Researcher: How does a small binder grip a site where greasy side chains lie among charged ones and exposed backbone, so that any polar group it buries needs a new partner? The target is a nuclear transport factor 2 family protein from Pseudomonadota.

Its sequence is: MDTDARALHSLAQTYFDGAYEMDADKFASIFHPSSSVTKVGDDGNVNVTPIGTWLAAVRNMKAPKQQGLERRDQILSIDVDGELALLKLKLQIPPRYFTDMLSCLKVNGTWKIAQKVMTSKT

The starting 68-residue minibinder is: GKEAFLREVYRVFGLSAAEQRRFRRKYERFLAQGVDADKFERENLRRMRAGETRGLAEHMLQIFDAVP

Structure prediction before any mutation:
Amino acid sequence: MDTDARALHSLAQTYFDGAYEMDADKFASIFHPSSSVTKVGDDGNVNVTPIGTWLAAVRNMKAPKQQGLERRDQILSIDVDGELALLKLKLQIPPRYFTDMLSCLKVNGTWKIAQKVMTSKT
Amino acid sequence: GKEAFLREVYRVFGLSAAEQRRFRRKYERFLAQGVDADKFERENLRRMRAGETRGLAEHMLQIFDAVP
Repeated sequence: MDTDARALHSLAQTYFDGAYEMDADKFASIFHPSSSVTKVGDDGNVNVTPIGTWLAAVRNMKAPKQQGLERRDQILSIDVDGELALLKLKLQIPPRYFTDMLSCLKVNGTWKIAQKVMTSKT
Repeated sequence: GKEAFLREVYRVFGLSAAEQRRFRRKYERFLAQGVDADKFERENLRRMRAGETRGLAEHMLQIFDAVP
């Protein structure tokens, strides 16, 4: 049985639930402490946010679940190569729509997100 | 609310007029992202009033850019 594929699928489900609930603890359980989130900011510059700061932002957001919003979560791909993986995900959290690429590493037998690169649109 | 919070930030960190405009602009964009403004403002007002200010302005600016 390919336990890596199951583990990465479970990581993706935890990620989706974290986003729907704005649950920073769920995110913290799957992001490596040294990880970061990278996006193009409103000014056109590339912003790199350490995960601790990103989690602090999550803690200040109203949860889509709290607002009764619909969710549509999609795993577009899970690519595994040994102890490296790439997850490509789509999330719909109206009025925002996210496309996330999660670069994951297997660290001491456990998959963690090492880097998130994303775009969003309204 | 927002104006009282911003005035306290400007006072505590001694922001220039240009820095005040930049901070306000970034905060207003952050609020537009679906932030629990009352929670954010209450928590950071408490920190400022308690003198827990080392790195706080920079931390807030980083959070504004972090939008999940």

Modeller: The structures and outcomes here are all computed, not measured, and may be mistaken. Each variant is built on and compared with the best design so far, the incumbent.

Researcher: Take the binder mutations Lys2 to Ala and Asp65 to Ala. Lys2 has no lasting target contact, while the Asp65 backbone hydrogen-bonds to target Lys39.

Modeller: The pair ranks far worse, with no reliable placement on the target. Alanine could still make a backbone bond, so the contacts don't explain this, and neither mutation can be blamed alone.

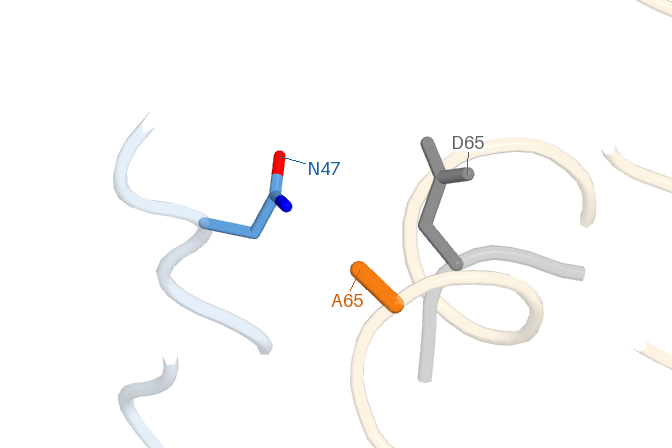
Asp65 to Ala near target Asn47, with the old side chain gray, the new one orange and the target blue. Only one of the repeated predictions is pictured each time, with dashes for its possible hydrogen bonds; the text counts only contacts that most of the models share.

Researcher: What about Gly34 to Pro? This loop glycine makes a backbone-to-backbone hydrogen bond with target Lys62.

Modeller: It ranks better and becomes the incumbent. Proline keeps that bond and adds contact with target Met61 and Arg96, while binder Pro68 trades several contacts for target Phe98. The new ring probably stiffens the loop and supplies nonpolar surface.

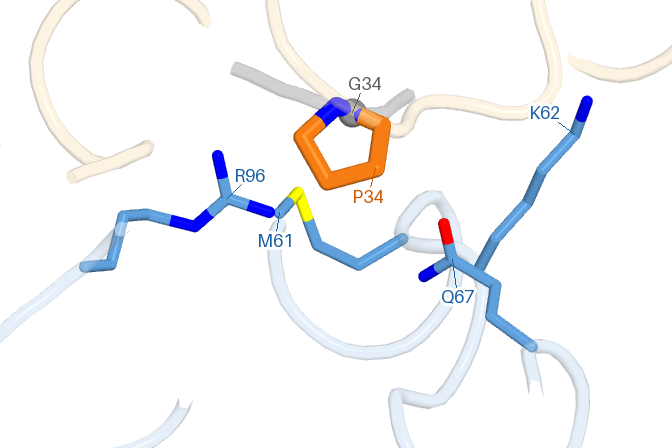
Gly34 to Pro with target Met61, Lys62, Gln67 and Arg96.

Researcher: And Pro68 to Ile, at the binder's tip, now resting against target Phe98?

Modeller: This ranks better and is carried forward. Isoleucine meets target Trp54 and Ala57, and binder Phe30, Gln33 and Val35 gather on target Met61, though some other contacts lapse. A branched hydrocarbon may suit this greasy patch better than proline's constrained ring.

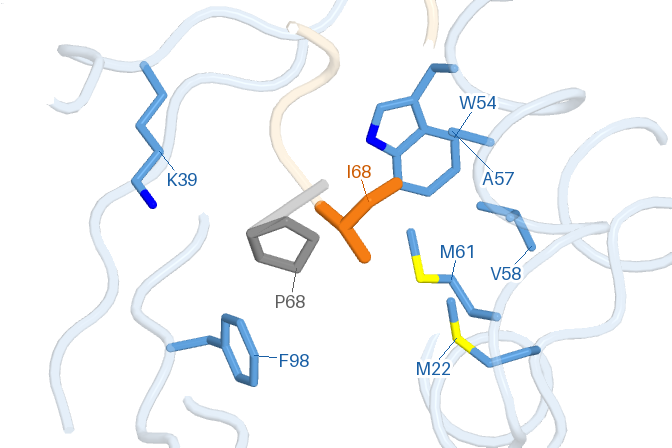
Pro68 to Ile among target residues including Trp54, Ala57 and Phe98.

Researcher: Consider Ile63 to Tyr with Val67 to Leu, both in helix 4. Ile63 lies on target Ala56 and Ala57. Val67 touches target Val37, Lys39 and Asn47, and its backbone bonds to target Trp54.

Modeller: Together they rank far worse. Tyrosine adds target Thr53 and a hydrogen bond to the target's Ala56 backbone, while leucine moves to the patch around target Met22, Trp54 and Met61. The binder shifts, losing its bond to target Arg59. Extra bulk at either position could be responsible.

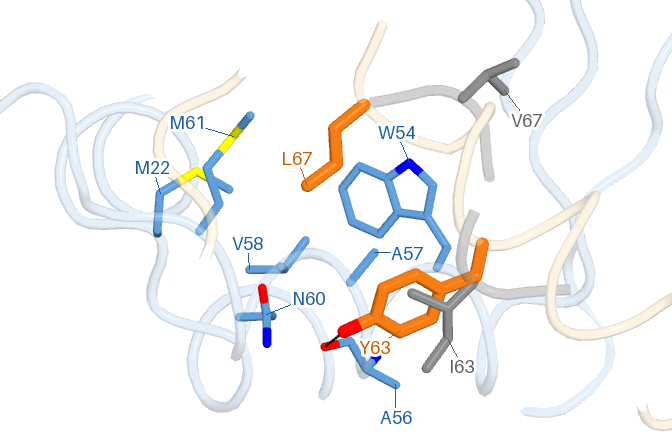
Ile63 to Tyr and Val67 to Leu, with target residues including Trp54, Ala56 and Met61.

Researcher: Binder Lys39, in helix 3, hydrogen-bonds to the backbone of target Arg59. What does Lys39 to Met do?

Modeller: The variant ranks worse. Methionine leans on target Asn60, but its side chain cannot donate a hydrogen bond, which is the likely cost.

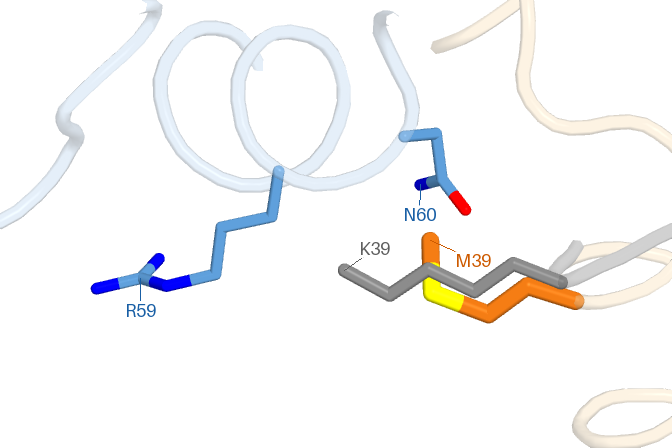
Binder Lys39 to Met beside target Arg59 and Asn60.

Researcher: How does Val35 to Glu fare? This loop valine sits against target Met61.

Modeller: It ranks far worse, and no dependable bound arrangement emerges. Presumably a carboxylate gives up water beside the methionine and gets little in return.

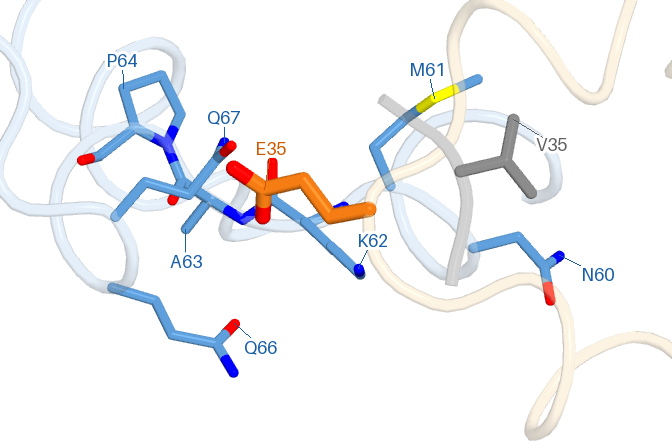
Val35 to Glu, overlaid on the incumbent's pose, near target Asn60, Met61 and Lys62.

Researcher: And Ile63 to Leu, over target Ala56 and Ala57?

Modeller: The ranking is essentially unchanged, so isoleucine stays. Leucine covers the same alanines, suggesting that either branching pattern fits.

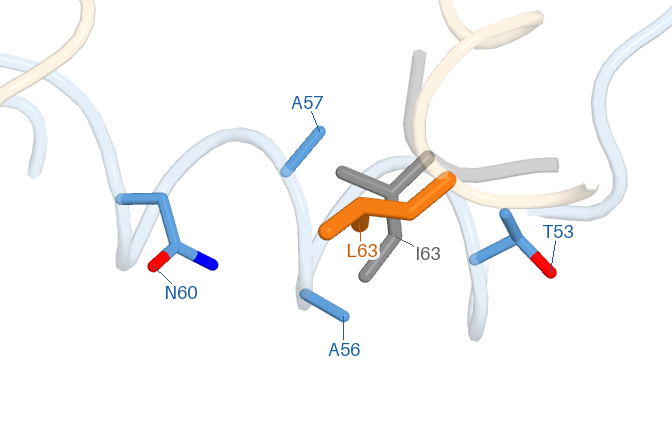
Ile63 to Leu with target Thr53, Ala56, Ala57 and Asn60.

Researcher: What of Asp38 to Glu in helix 3 with Arg54 to Glu in a loop? Neither original residue keeps hold of the target.

Modeller: They rank about level with the incumbent and aren't kept. Neither glutamate engages the target, which probably explains it.

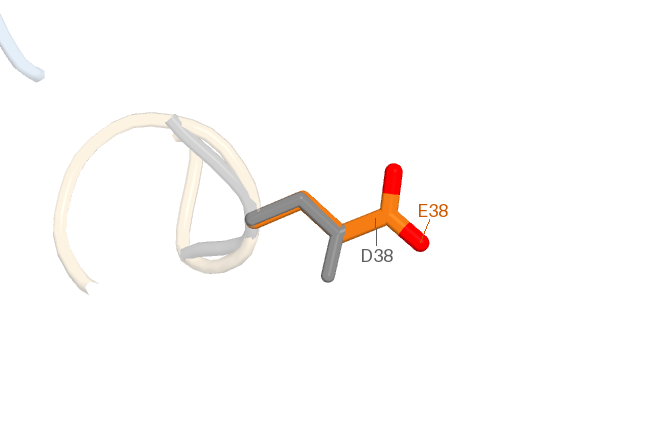
Asp38 to Glu, with no target residue near enough to draw.

Researcher: Suppose the mutation is Val35 to Trp, at the contact with target Met61.

Modeller: That ranks far worse. Tryptophan spreads over target Ala57, Asn60 and Met61, but binder Phe30 and Gln33 leave that methionine, and binder Ile63 leaves target Ala56. The large ring seems to crowd its neighbours.

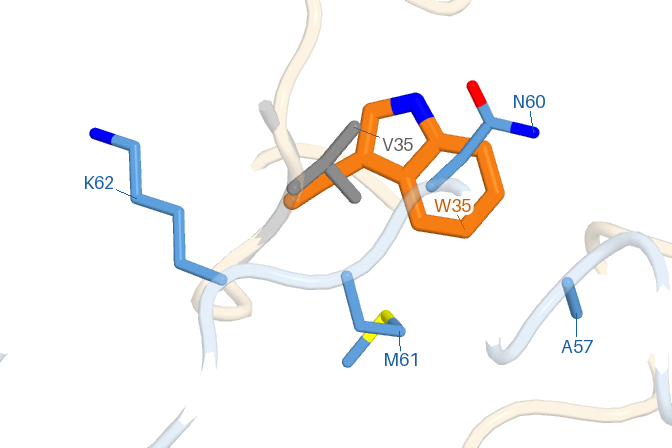
Val35 to Trp with target Ala57, Asn60, Met61 and Lys62.

Researcher: How about binder Lys39 to Glu, where lysine bonds to the target's Arg59 backbone?

Modeller: The design ranks far worse. Glutamate finds no stable partner on the target. Like methionine, it loses the bond, and its negative charge near a backbone carbonyl may explain the larger penalty.

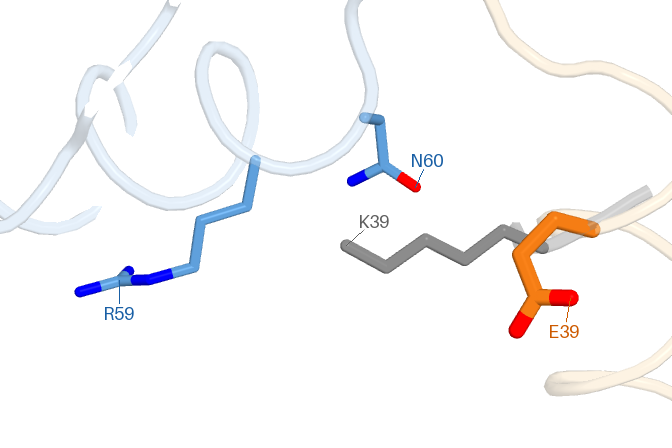
Binder Lys39 to Glu beside target Arg59 and Asn60.

Researcher: Ala66 in helix 4 only grazes target Thr49 and Ala57. What happens with Ala66 to Leu?

Modeller: It ranks far worse. Leucine reaches target Thr49 and Trp54, but binder Ile63 loses target Ala56, and binder Val67 loses its backbone bond to that tryptophan. The larger side chain may wedge the helix out of place.

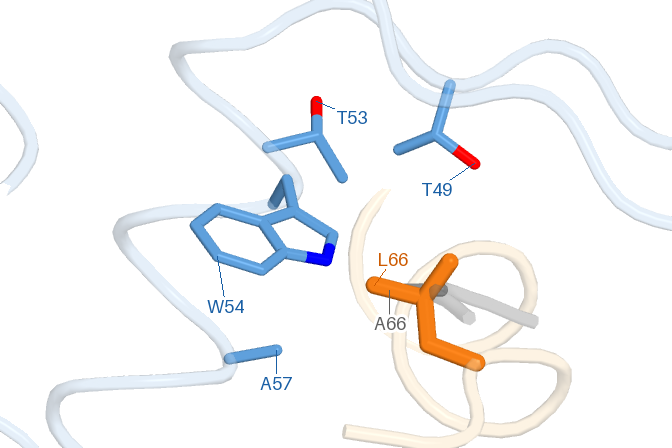
Ala66 to Leu with target Thr49, Thr53, Trp54 and Ala57.

Researcher: And Ile68 to Phe, where isoleucine touches target Trp54 and Ala57?

Modeller: Phenylalanine ranks worse. Its backbone bonds to target Arg96, but the isoleucine's packing is gone, and binder Phe30, Gln33 and Val35 release target Met61. The rigid ring probably fits less easily.

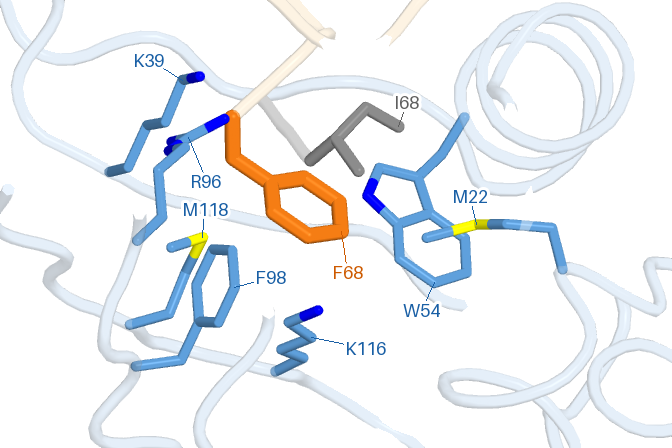
Ile68 to Phe among target residues including Trp54, Arg96 and Phe98.

Researcher: Take binder Lys39 to Glu together with Ile63 to Glu. The lysine bonds to target Arg59, and the isoleucine covers target Ala56 and Ala57.

Modeller: This combination ranks far worse. Glu39 merely brushes target Asn60, while Glu63 still lies on the alanines. Lys39 to Glu already carries a large penalty alone, so the effect of Glu63 is unclear.

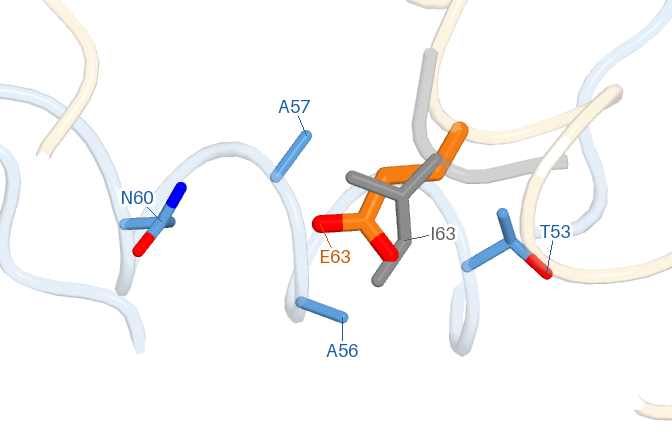
Ile63 to Glu with target Thr53, Ala56, Ala57 and Asn60.

Researcher: What about the loop mutations Gln33 to Phe and Arg54 to Glu? Gln33 touches target Met61, and Arg54 has no regular target partner.

Modeller: The variant ranks better, and both mutations join the incumbent. Phe33 lies against target Arg96, while Glu54 stays off the interface. Among other adjustments, binder Arg29 forms a salt bridge with target Asp42. An aromatic ring against arginine is a plausible reason for the gain, but neither mutation is assessed alone.

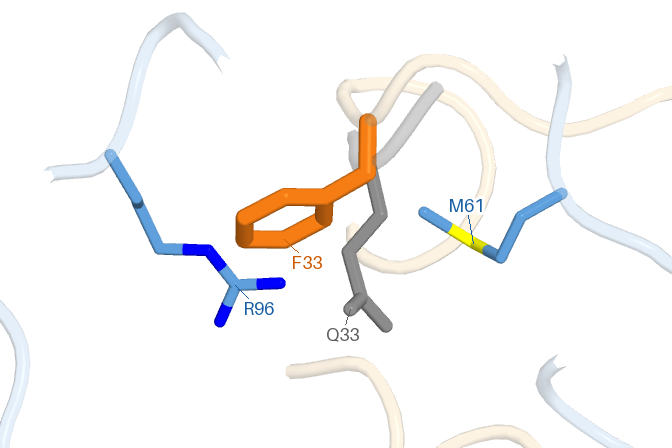
Gln33 to Phe with target Met61 and Arg96.

Researcher: And binder Ala57 to Leu, a helix 4 position with no persistent target contact?

Modeller: It ranks about the same, so alanine remains. Leucine also stays clear of the target, so it presumably has little to add.

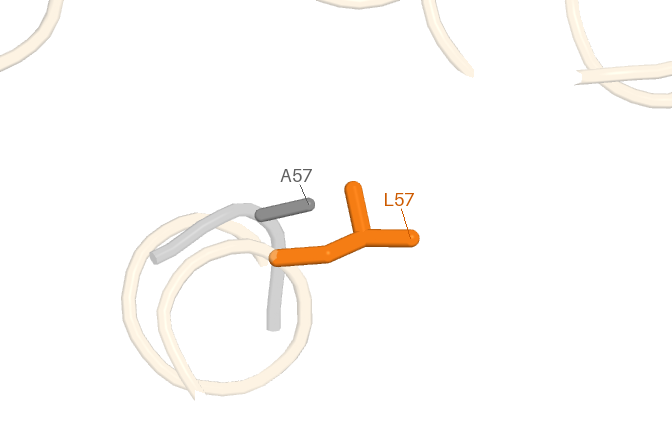
Binder Ala57 to Leu, with no target residue close enough to show.

Researcher: What does Asp38 to Glu do alone, given that the aspartate has no steady partner on the target?

Modeller: The ranking hardly moves, and the incumbent stands. Glutamate keeps the charge and likewise sits outside the interface, probably leaving it undisturbed.

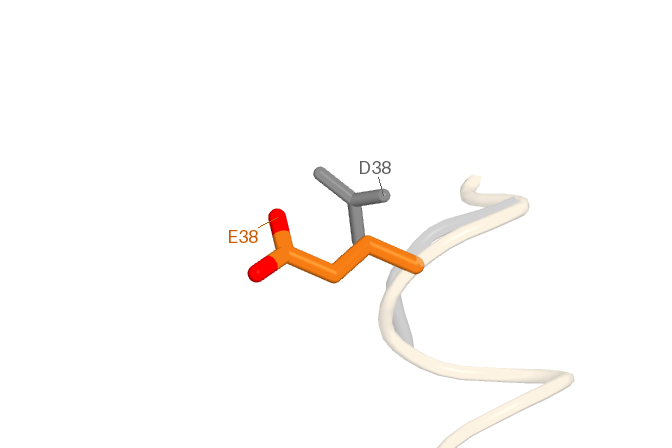
Asp38 to Glu, with no target residue within drawing range.

Researcher: Which design comes out best overall?

Modeller: The one carrying Gly34 to Pro, Pro68 to Ile, Gln33 to Phe and Arg54 to Glu. It ranks far better than the start, and its interface is predicted with confidence.

Its sequence is: GKEAFLREVYRVFGLSAAEQRRFRRKYERFLAFPVDADKFERENLRRMRAGETEGLAEHMLQIFDAVI

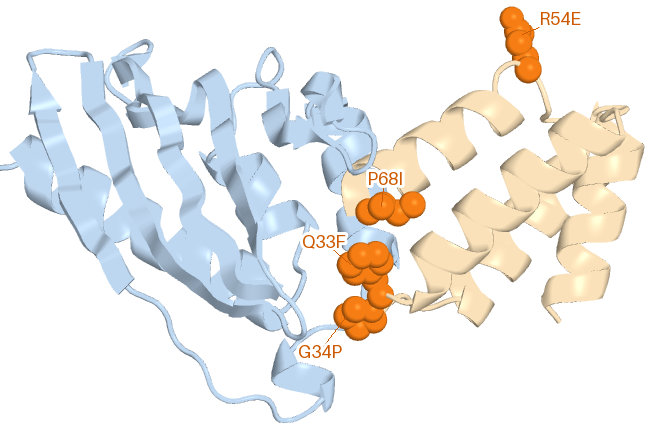
The whole final complex, with the target pale blue, the binder pale orange and side chains that differ from the start as orange spheres.

Researcher: So what does this target want from a binder?

Modeller: The predictions favor a loop that combines nonpolar packing with backbone pairing. Binder Phe33 meets target Arg96, binder Pro34 and Val35 cover target Met61, and the backbones of binder Pro34 and Asp36 bond to target Lys62 and Asn60. Position 35 does best compact and nonpolar. Binder position 39 favors a hydrogen-bond donor, lysine, for the target's Arg59 backbone. Binder Phe40 on target Asn60 and binder Arg29 on target Asp42 also take part, though no variant probes them.

Along helix 4, the models favor isoleucine or leucine at 63, over the target's alanines, and a small residue at 66. Isoleucine is preferred at 68, but the tail's contacts vary. In the final model, Ile68 touches target Asp42, binder Val67 touches target Met61, and the tail's backbone bonds to target Lys39 and Arg96.

For predicted binding, avoid negative charge at binder positions 35 and 39, and extra bulk at 35, 66 and 68, where a larger side chain can gain contacts while its neighbours lose theirs.